Biochemist: The target is protein translation factor SUI1 homolog 2, from rosids: MSDLEVQVPTAFDPFADANAEDSGAGTKEYVHIRVQQRNGRKSLTTVQGLKKEYSYSKILKDLKKEFCCNGTVVQDSELGQVIQLQGDQRKNVSTFLVQAGLVKKDNIKIHGF

The starting design is a 63-residue minibinder: SDEEDDLYDYLWDRFGGDFLEVARYDRQLRELRRMYRRERNPRLRRIIRRFIERTEALRREAA

Predicted structure:
């Protein structure tokens, strides 16, 4: 008559896993161009967020030649490779990256105006 | 050109420093000006002149 002991299906394994489904939601990646000042007079421009498949050393060589400024590529544990240039090169770099077809104008953010 | 690229690489390696002491720039300018006087190719002279102008500006900032 009354069956108080209902067998409950034992779990399962879950659901698991599934991939993080929402992770890729079309996040737009920007190239960030920043300037910082050292020693009160010496400026440094950084370029962050270029595509990983690009040759940063070749891009740097072209930038140094175009702007007659020195620079280097540094590794950052969170940001990946970052290009550093002597001086305030914000406008120069943004123009170069667009004209070279490396980044769309809408995908560049310039900081520190 | 390959020749211009080689000159840029050389000049950056040798003269691309950013120093606080004026005397380091004076030595670099002496060498750069010697290179400029000896170079006959106008394209290469223009590159050397760019480095002279850059080094003069850095020297003024360090003074």
């Amino acid at each position: 008559m009354s069956d108080l002991e209902v067998q409950v299906p034992t779990a399962f394994d879950p659901f698991a896993d599934a991939n993080a489904e929402d992770s890729g939601a079309g996040t737009k990646e920007y190239v960030h161009i920043r300037v910082q000042q050292r020693n009160g007079r010496k400026s440094l421009t950084t370029v962050q967020g270029l595509k990983k498949e690009y040759s940063y050393s070749k891009i740097l060589k072209d930038l140094k030649k175009e702007f007659c400024c020195n620079g280097t590529v540094v590794q950052d544990s969170e940001l990946g490779q970052v290009i550093q240039l002597q001086g305030d090169q914000r406008k120069n770099v943004s123009t170069f990256l667009v004209q070279a077809g490396l980044v769309k104008k809408d995908n560049i953010k310039i900081h520190g105006f | 050109s390959d020749e211009e690229d080689d000159l840029y690489d050389y000049l950056w390696d040798r003269f691309g420093g950013d120093f606080l002491e004026v005397a380091r720039y004076d030595r670099q300018l002496r060498e750069l000006r010697r290179m400029y006087r000896r170079e006959r190719n106008p394209r290469l002279r223009r590159i050397i002149r760019r480095f002279i102008e850059r080094t003069e500006a850095l020297r003024r900032e360090a003074a």

What is the site like?

Structural biologist: The target presents helical Lys61, Lys64, Lys65, Glu66 and Phe67, strand residues Lys42, Ser43 and Gln86, and loop residues Arg41, Cys68, Cys69, Asn70, Gly87 and Asp88. Every structure and outcome here is computed, with no binding measurements involved.

Biochemist: What if binder aspartate 18 goes to threonine and arginine 50 to lysine?

Structural biologist: They sit in a loop and helix 3, respectively, with unknown contacts because the start has no reliable placement on the target. The variant is a poorer predicted binder, also unplaced.

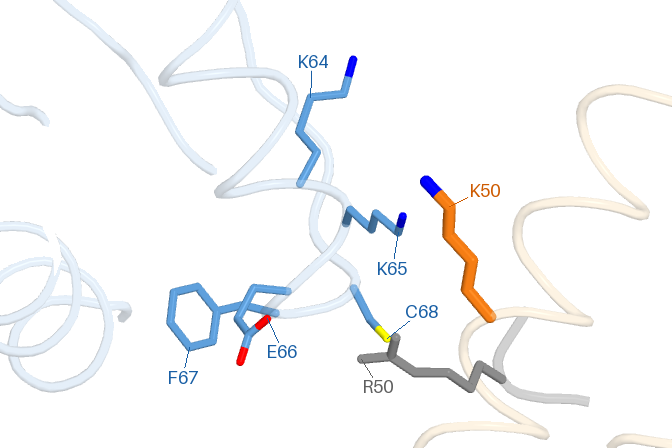
Binder arginine 50 to lysine, old side chain gray and new orange, with target Lys64 through Cys68 in blue. In every panel, a dashed line is a polar contact in that particular model; some don't hold up in repeat predictions, and the text doesn't count them.

Biochemist: And glutamate 3 to aspartate, arginine 24 to glutamate and threonine 55 to arginine?

Structural biologist: These lie in helices 1, 2 and 3, without known partners. The step is predicted to be deleterious, and no contacts emerge to explain it.

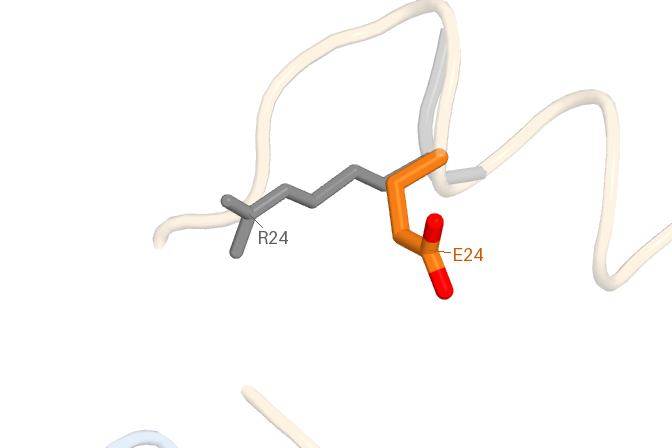
Binder arginine 24 to glutamate, with no target residue nearby.

Biochemist: Aspartate 18 to glutamate, alanine 23 to proline and arginine 50 to lysine?

Structural biologist: That combination is computed to be unfavorable. Placement stays uncertain, though proline might disturb helix 2.

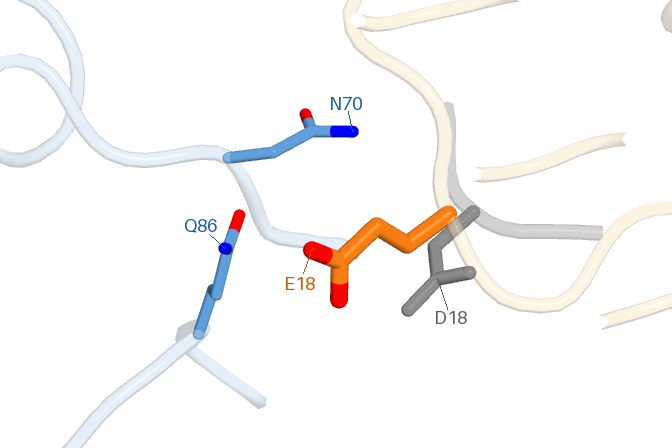
Binder aspartate 18 to glutamate, with target Asn70 and Gln86.

Biochemist: What about aspartate 18 to leucine with phenylalanine 51 to leucine?

Structural biologist: Changing the loop and helix 3 this way gives a poorer predicted binder, with no dependable interface to interpret.

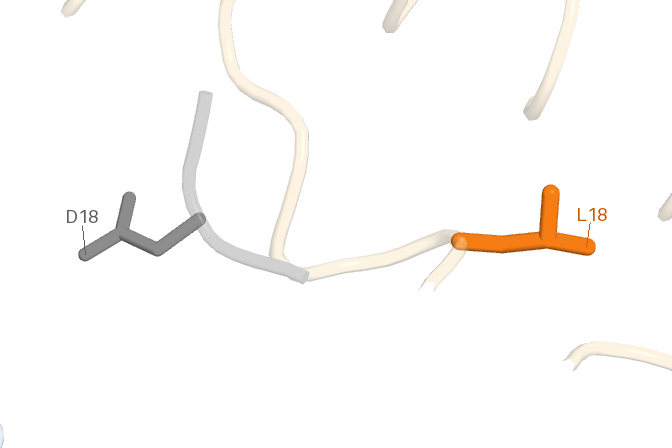
Binder aspartate 18 to leucine, with no target residue in range.

Biochemist: Tryptophan 12 to glycine, in helix 1, with aspartate 18 to glutamine?

Structural biologist: Neither has known contacts. The pair is predicted to be deleterious, and the binder's position remains unresolved.

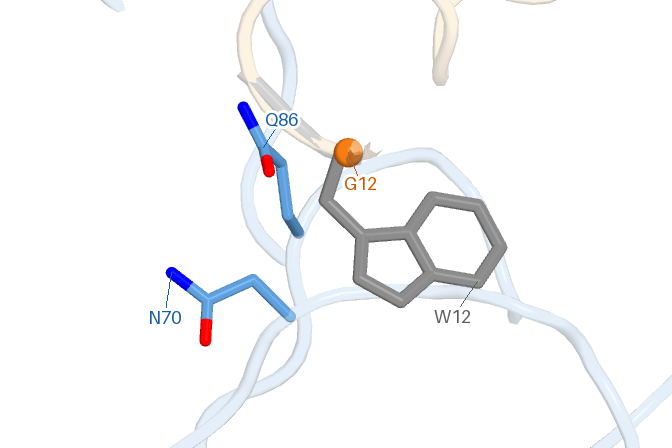
Binder tryptophan 12 to glycine, with target Asn70 and Gln86.

Biochemist: Tryptophan 12 to tyrosine with aspartate 18 to glutamate?

Structural biologist: These conservative changes are computed to be unfavorable, for no visible structural reason. The start remains the working design.

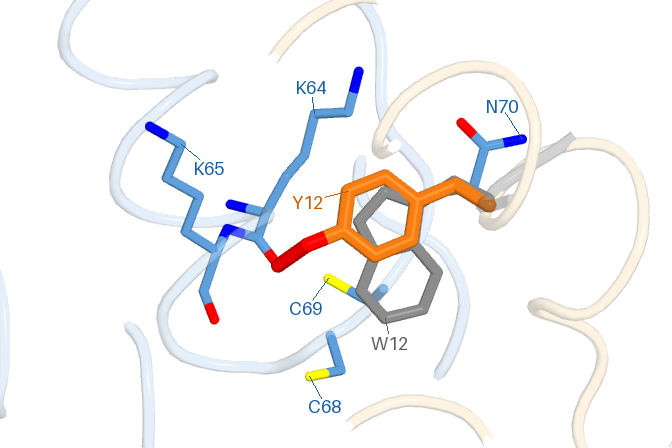
Binder tryptophan 12 to tyrosine, with target Lys64, Lys65 and Cys68 through Asn70.

Biochemist: Tryptophan 12 to glycine with phenylalanine 19 to glycine?

Structural biologist: This removes two aromatic side chains without known partners from helix 1 and the loop. The result is a far better predicted binder and becomes the working design. It now has a defined position, with Gly12 grazing target Cys69 and Asn70, and Gly19 grazing target Arg41 and Lys42. Losing bulk may let the surfaces approach. Neither change is isolated, and Gly12 was not enough when paired with Gln18.

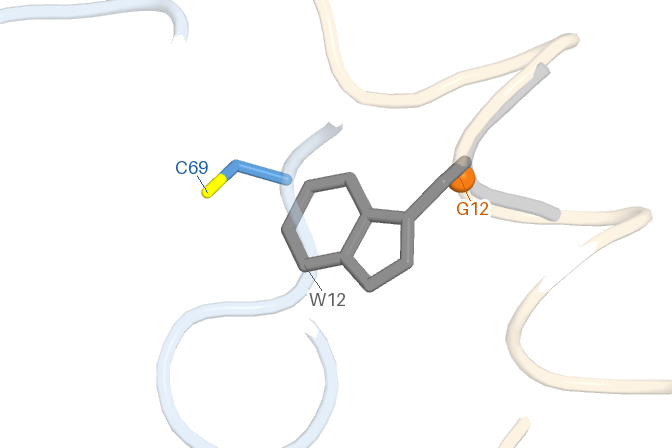
Binder tryptophan 12 to glycine, with target Cys69.

Biochemist: How about leucine 20 to phenylalanine, phenylalanine 51 to tyrosine and arginine 54 to glutamate?

Structural biologist: The binder's loop residue Leu20 brushes target Arg41. In helix 3, Phe51 and Arg54 rest against target Cys68, and Arg54 hydrogen-bonds to the target backbone at Phe67 and Cys68. The step is predicted to be strongly deleterious, and the defined placement is lost. An added hydroxyl and a reversed charge may disrupt that packing.

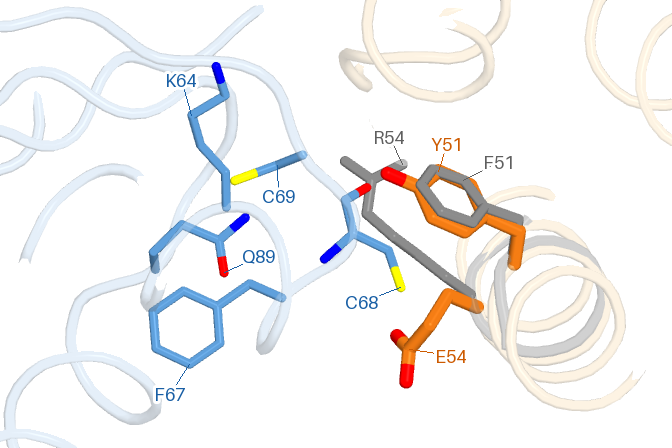
Binder arginine 54 to glutamate and phenylalanine 51 to tyrosine, with target Phe67, Cys68 and Cys69.

Biochemist: Glycine 16 to histidine with glutamate 21 to glutamine?

Structural biologist: Both are in the binder's loop, where Gly16 lightly contacts target Cys68, Cys69, Asn70 and Gln86, and Glu21 just reaches target Arg41. This is a far poorer predicted binder, with no reliable docking. Histidine may not fit among so many neighbors.

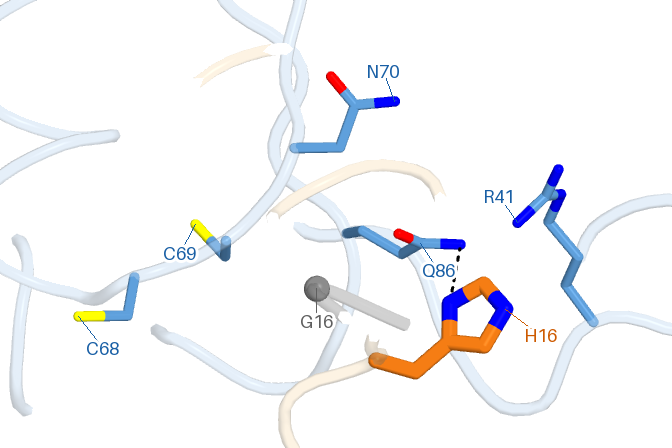
Binder glycine 16 to histidine, with target Arg41, Cys68 through Asn70, and Gln86.

Biochemist: Glycine 12 to tryptophan, isoleucine 47 to leucine and arginine 50 to lysine?

Structural biologist: Gly12 lies beside target Cys69 and Asn70, while Ile47 in helix 3 has no consistent partner. Arg50 hydrogen-bonds to the target backbone at Lys65 and Glu66 and leans on Cys68. The step is computed to be highly unfavorable, leaving the binder unplaced. Restored bulk at position 12 is a plausible cause.

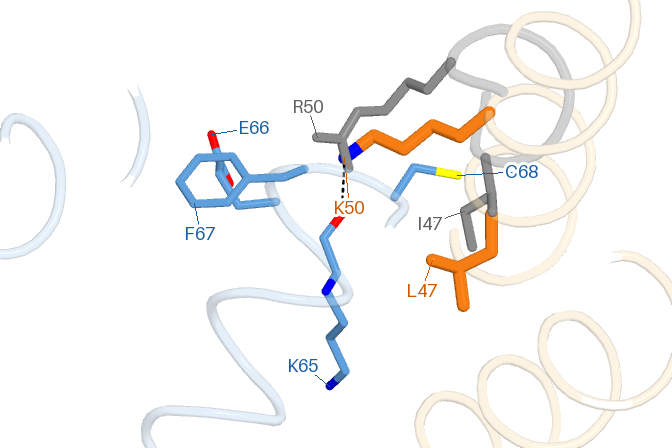
Binder arginine 50 to lysine and isoleucine 47 to leucine, with target Lys65 through Cys68.

Biochemist: And tyrosine 8 to glutamate with arginine 50 to lysine?

Structural biologist: Tyr8 in helix 1 lies against target Lys65, whose backbone Arg50 engages. The variant is a much poorer predicted binder, with no settled interface. Glutamate may be unable to replace an aromatic ring's packing against lysine.

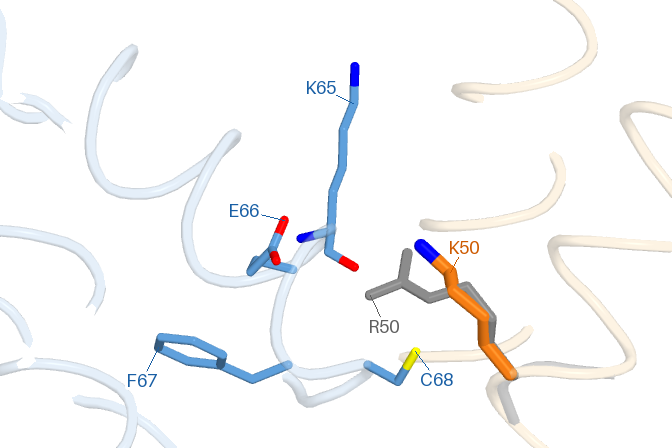
Binder arginine 50 to lysine, with target Lys65 through Cys68.

Biochemist: Aspartate 5 to tryptophan with glycine 16 to serine?

Structural biologist: Asp5 in helix 1 forms salt bridges with target Lys61 and Lys65, and Gly16 skims the target's Cys68 loop. The changes are predicted to be severely deleterious. Docking becomes uncertain, perhaps through lost charge pairing, crowding at the loop, or both.

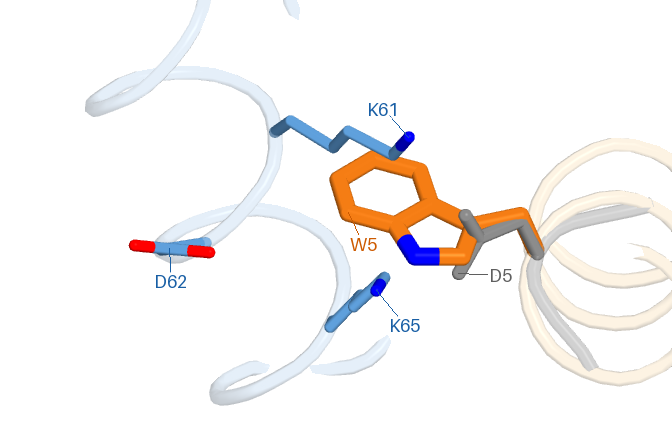
Binder aspartate 5 to tryptophan, with target Lys61, Asp62 and Lys65.

Biochemist: Aspartate 18 to glutamine with glutamate 21 to serine?

Structural biologist: Asp18 hydrogen-bonds to the target backbone at Ser43 and sits against Gly87, while Glu21 brushes target Arg41. This is computed to be very unfavorable, and no clear placement survives. Removing two negative charges near target Arg41 and Lys42 may contribute.

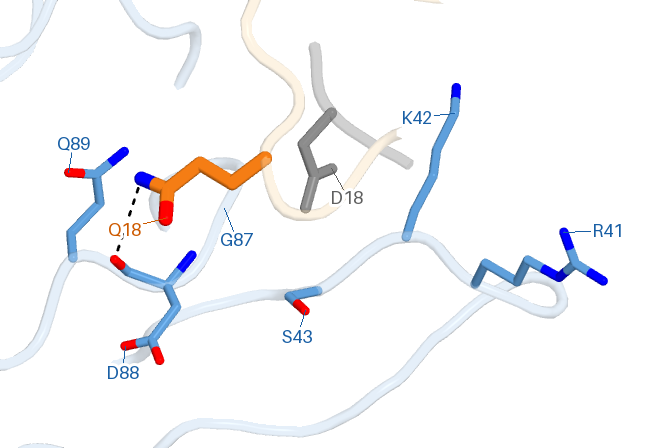
Binder aspartate 18 to glutamine, with target Arg41 through Ser43 and Gly87.

Biochemist: What of glycine 12 to tyrosine, aspartate 13 to alanine and alanine 62 to glutamate?

Structural biologist: Gly12 and Asp13 in helix 1 both graze target Asn70, while Ala62 in helix 3 lacks a regular partner. The result is a far poorer predicted binder that cannot be placed reliably. Again, a ring at position 12 may obstruct the approach.

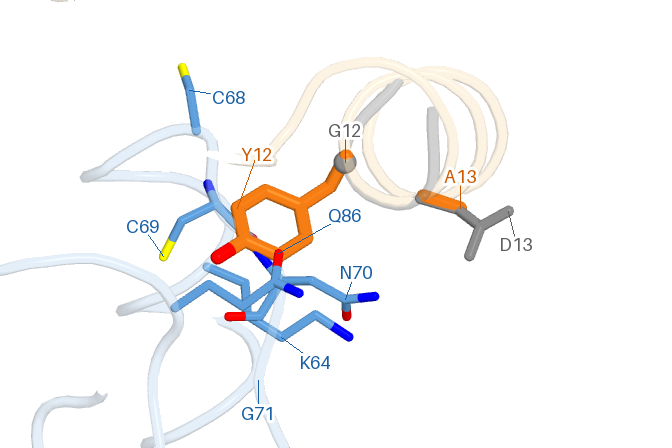
Binder glycine 12 to tyrosine and aspartate 13 to alanine, with target Lys64 and Cys68 through Gly71.

Biochemist: Aspartate 18 to glutamate with alanine 62 to serine?

Structural biologist: Only Asp18 steadily engages the target, at Ser43 and Gly87. The step is predicted to be strongly deleterious, with the interface unresolved. Glutamate keeps the charge, so side-chain length may matter, although Ser62 could contribute.

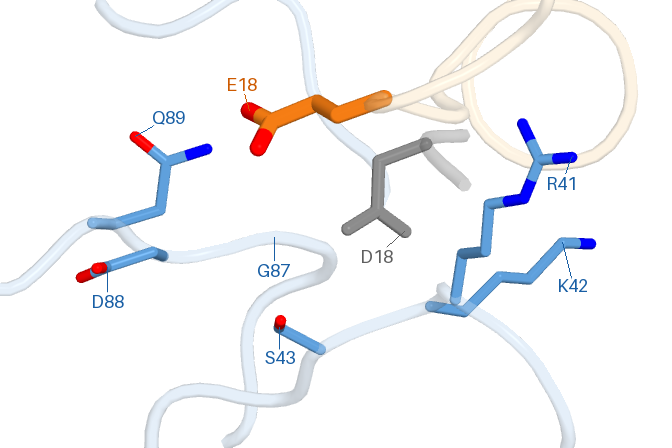
Binder aspartate 18 to glutamate, with target Arg41 through Ser43 and Gly87.

Biochemist: Aspartate 13 to glutamate, arginine 50 to lysine and arginine 54 to asparagine?

Structural biologist: Asp13 grazes target Asn70, and the arginines together bond to the target backbone from Lys65 to Cys68. The step is predicted to be beneficial, and all three changes enter the working design. Glu13 still grazes Asn70. Lys50 keeps the bond to Lys65 but not Glu66, Asn54 lacks its predecessor's backbone bonds, and both still rest on Cys68. These contacts do not explain the gain, but Lys50 appears tolerable despite featuring in earlier losses.

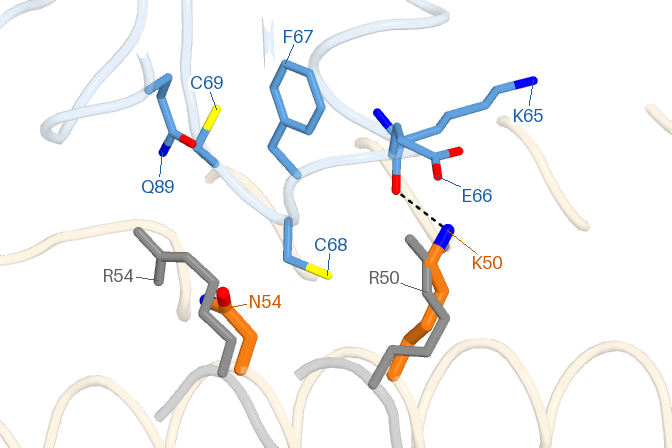
Binder arginine 50 to lysine and arginine 54 to asparagine, with target Lys65 through Cys69.

Biochemist: Glutamine 28 to histidine with glutamate 56 to arginine?

Structural biologist: They sit in helices 2 and 3, without lasting target contacts. The pair is computed to be favorable and is kept. Neither new residue steadily meets the target, so the effect may be indirect.

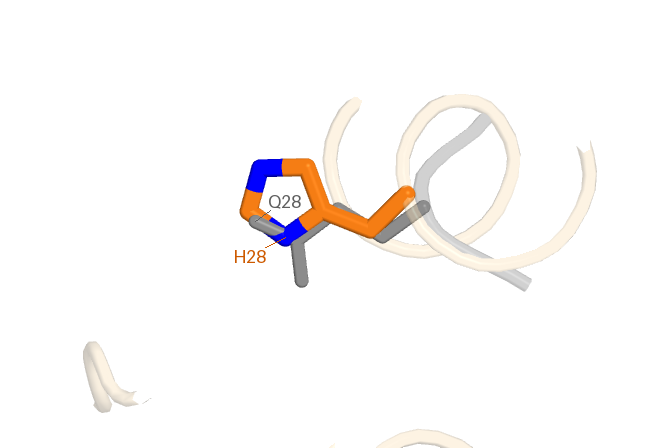
Binder glutamine 28 to histidine, with no target residue nearby.

Biochemist: Which design comes out best overall?

Structural biologist: The one carrying Gly12, Glu13, Gly19, His28, Lys50, Asn54 and Arg56. It is a far better predicted binder than the start, with a confidently modelled interface: SDEEDDLYDYLGERFGGDGLEVARYDRHLRELRRMYRRERNPRLRRIIRKFIENTRALRREAA

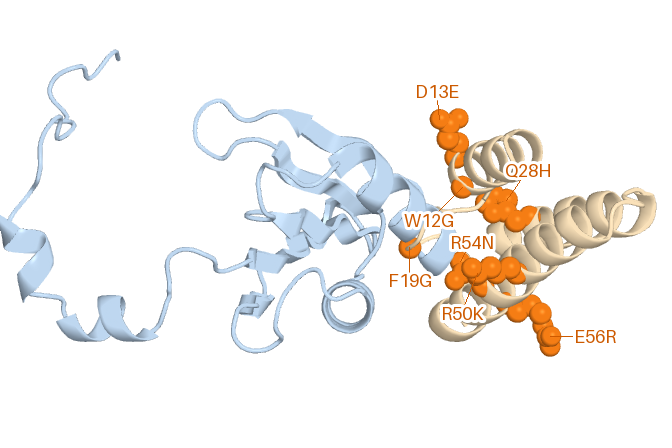
The final complex, with the target pale blue, the binder pale orange and side chains differing from the start as orange spheres.

Biochemist: So what does this target want from a binder?

Structural biologist: The predictions favor acidic side chains facing its helical lysines. Binder Asp5 pairs with target Lys61 and Lys65, and binder Asp9 with target Lys64, while the aromatic Tyr8 lies against Lys65. In the binder's loop they favor the short Asp18, which bonds to the target backbone at Ser43 and nestles against Lys42 and Gly87. Nearby, the backbone of binder Leu20 bonds to target Arg41. Helix 3 covers target Cys68 with aromatic Phe51 and polar Lys50 and Asn54, and Lys50 also reaches target Lys65 and Glu66.

They also favor glycine at binder positions 12, 16 and 19, where room seems limited. They argue against adding bulk there or replacing Asp5, Tyr8, Asp18 or Phe51, though each of these lessons rests on changes made in combination.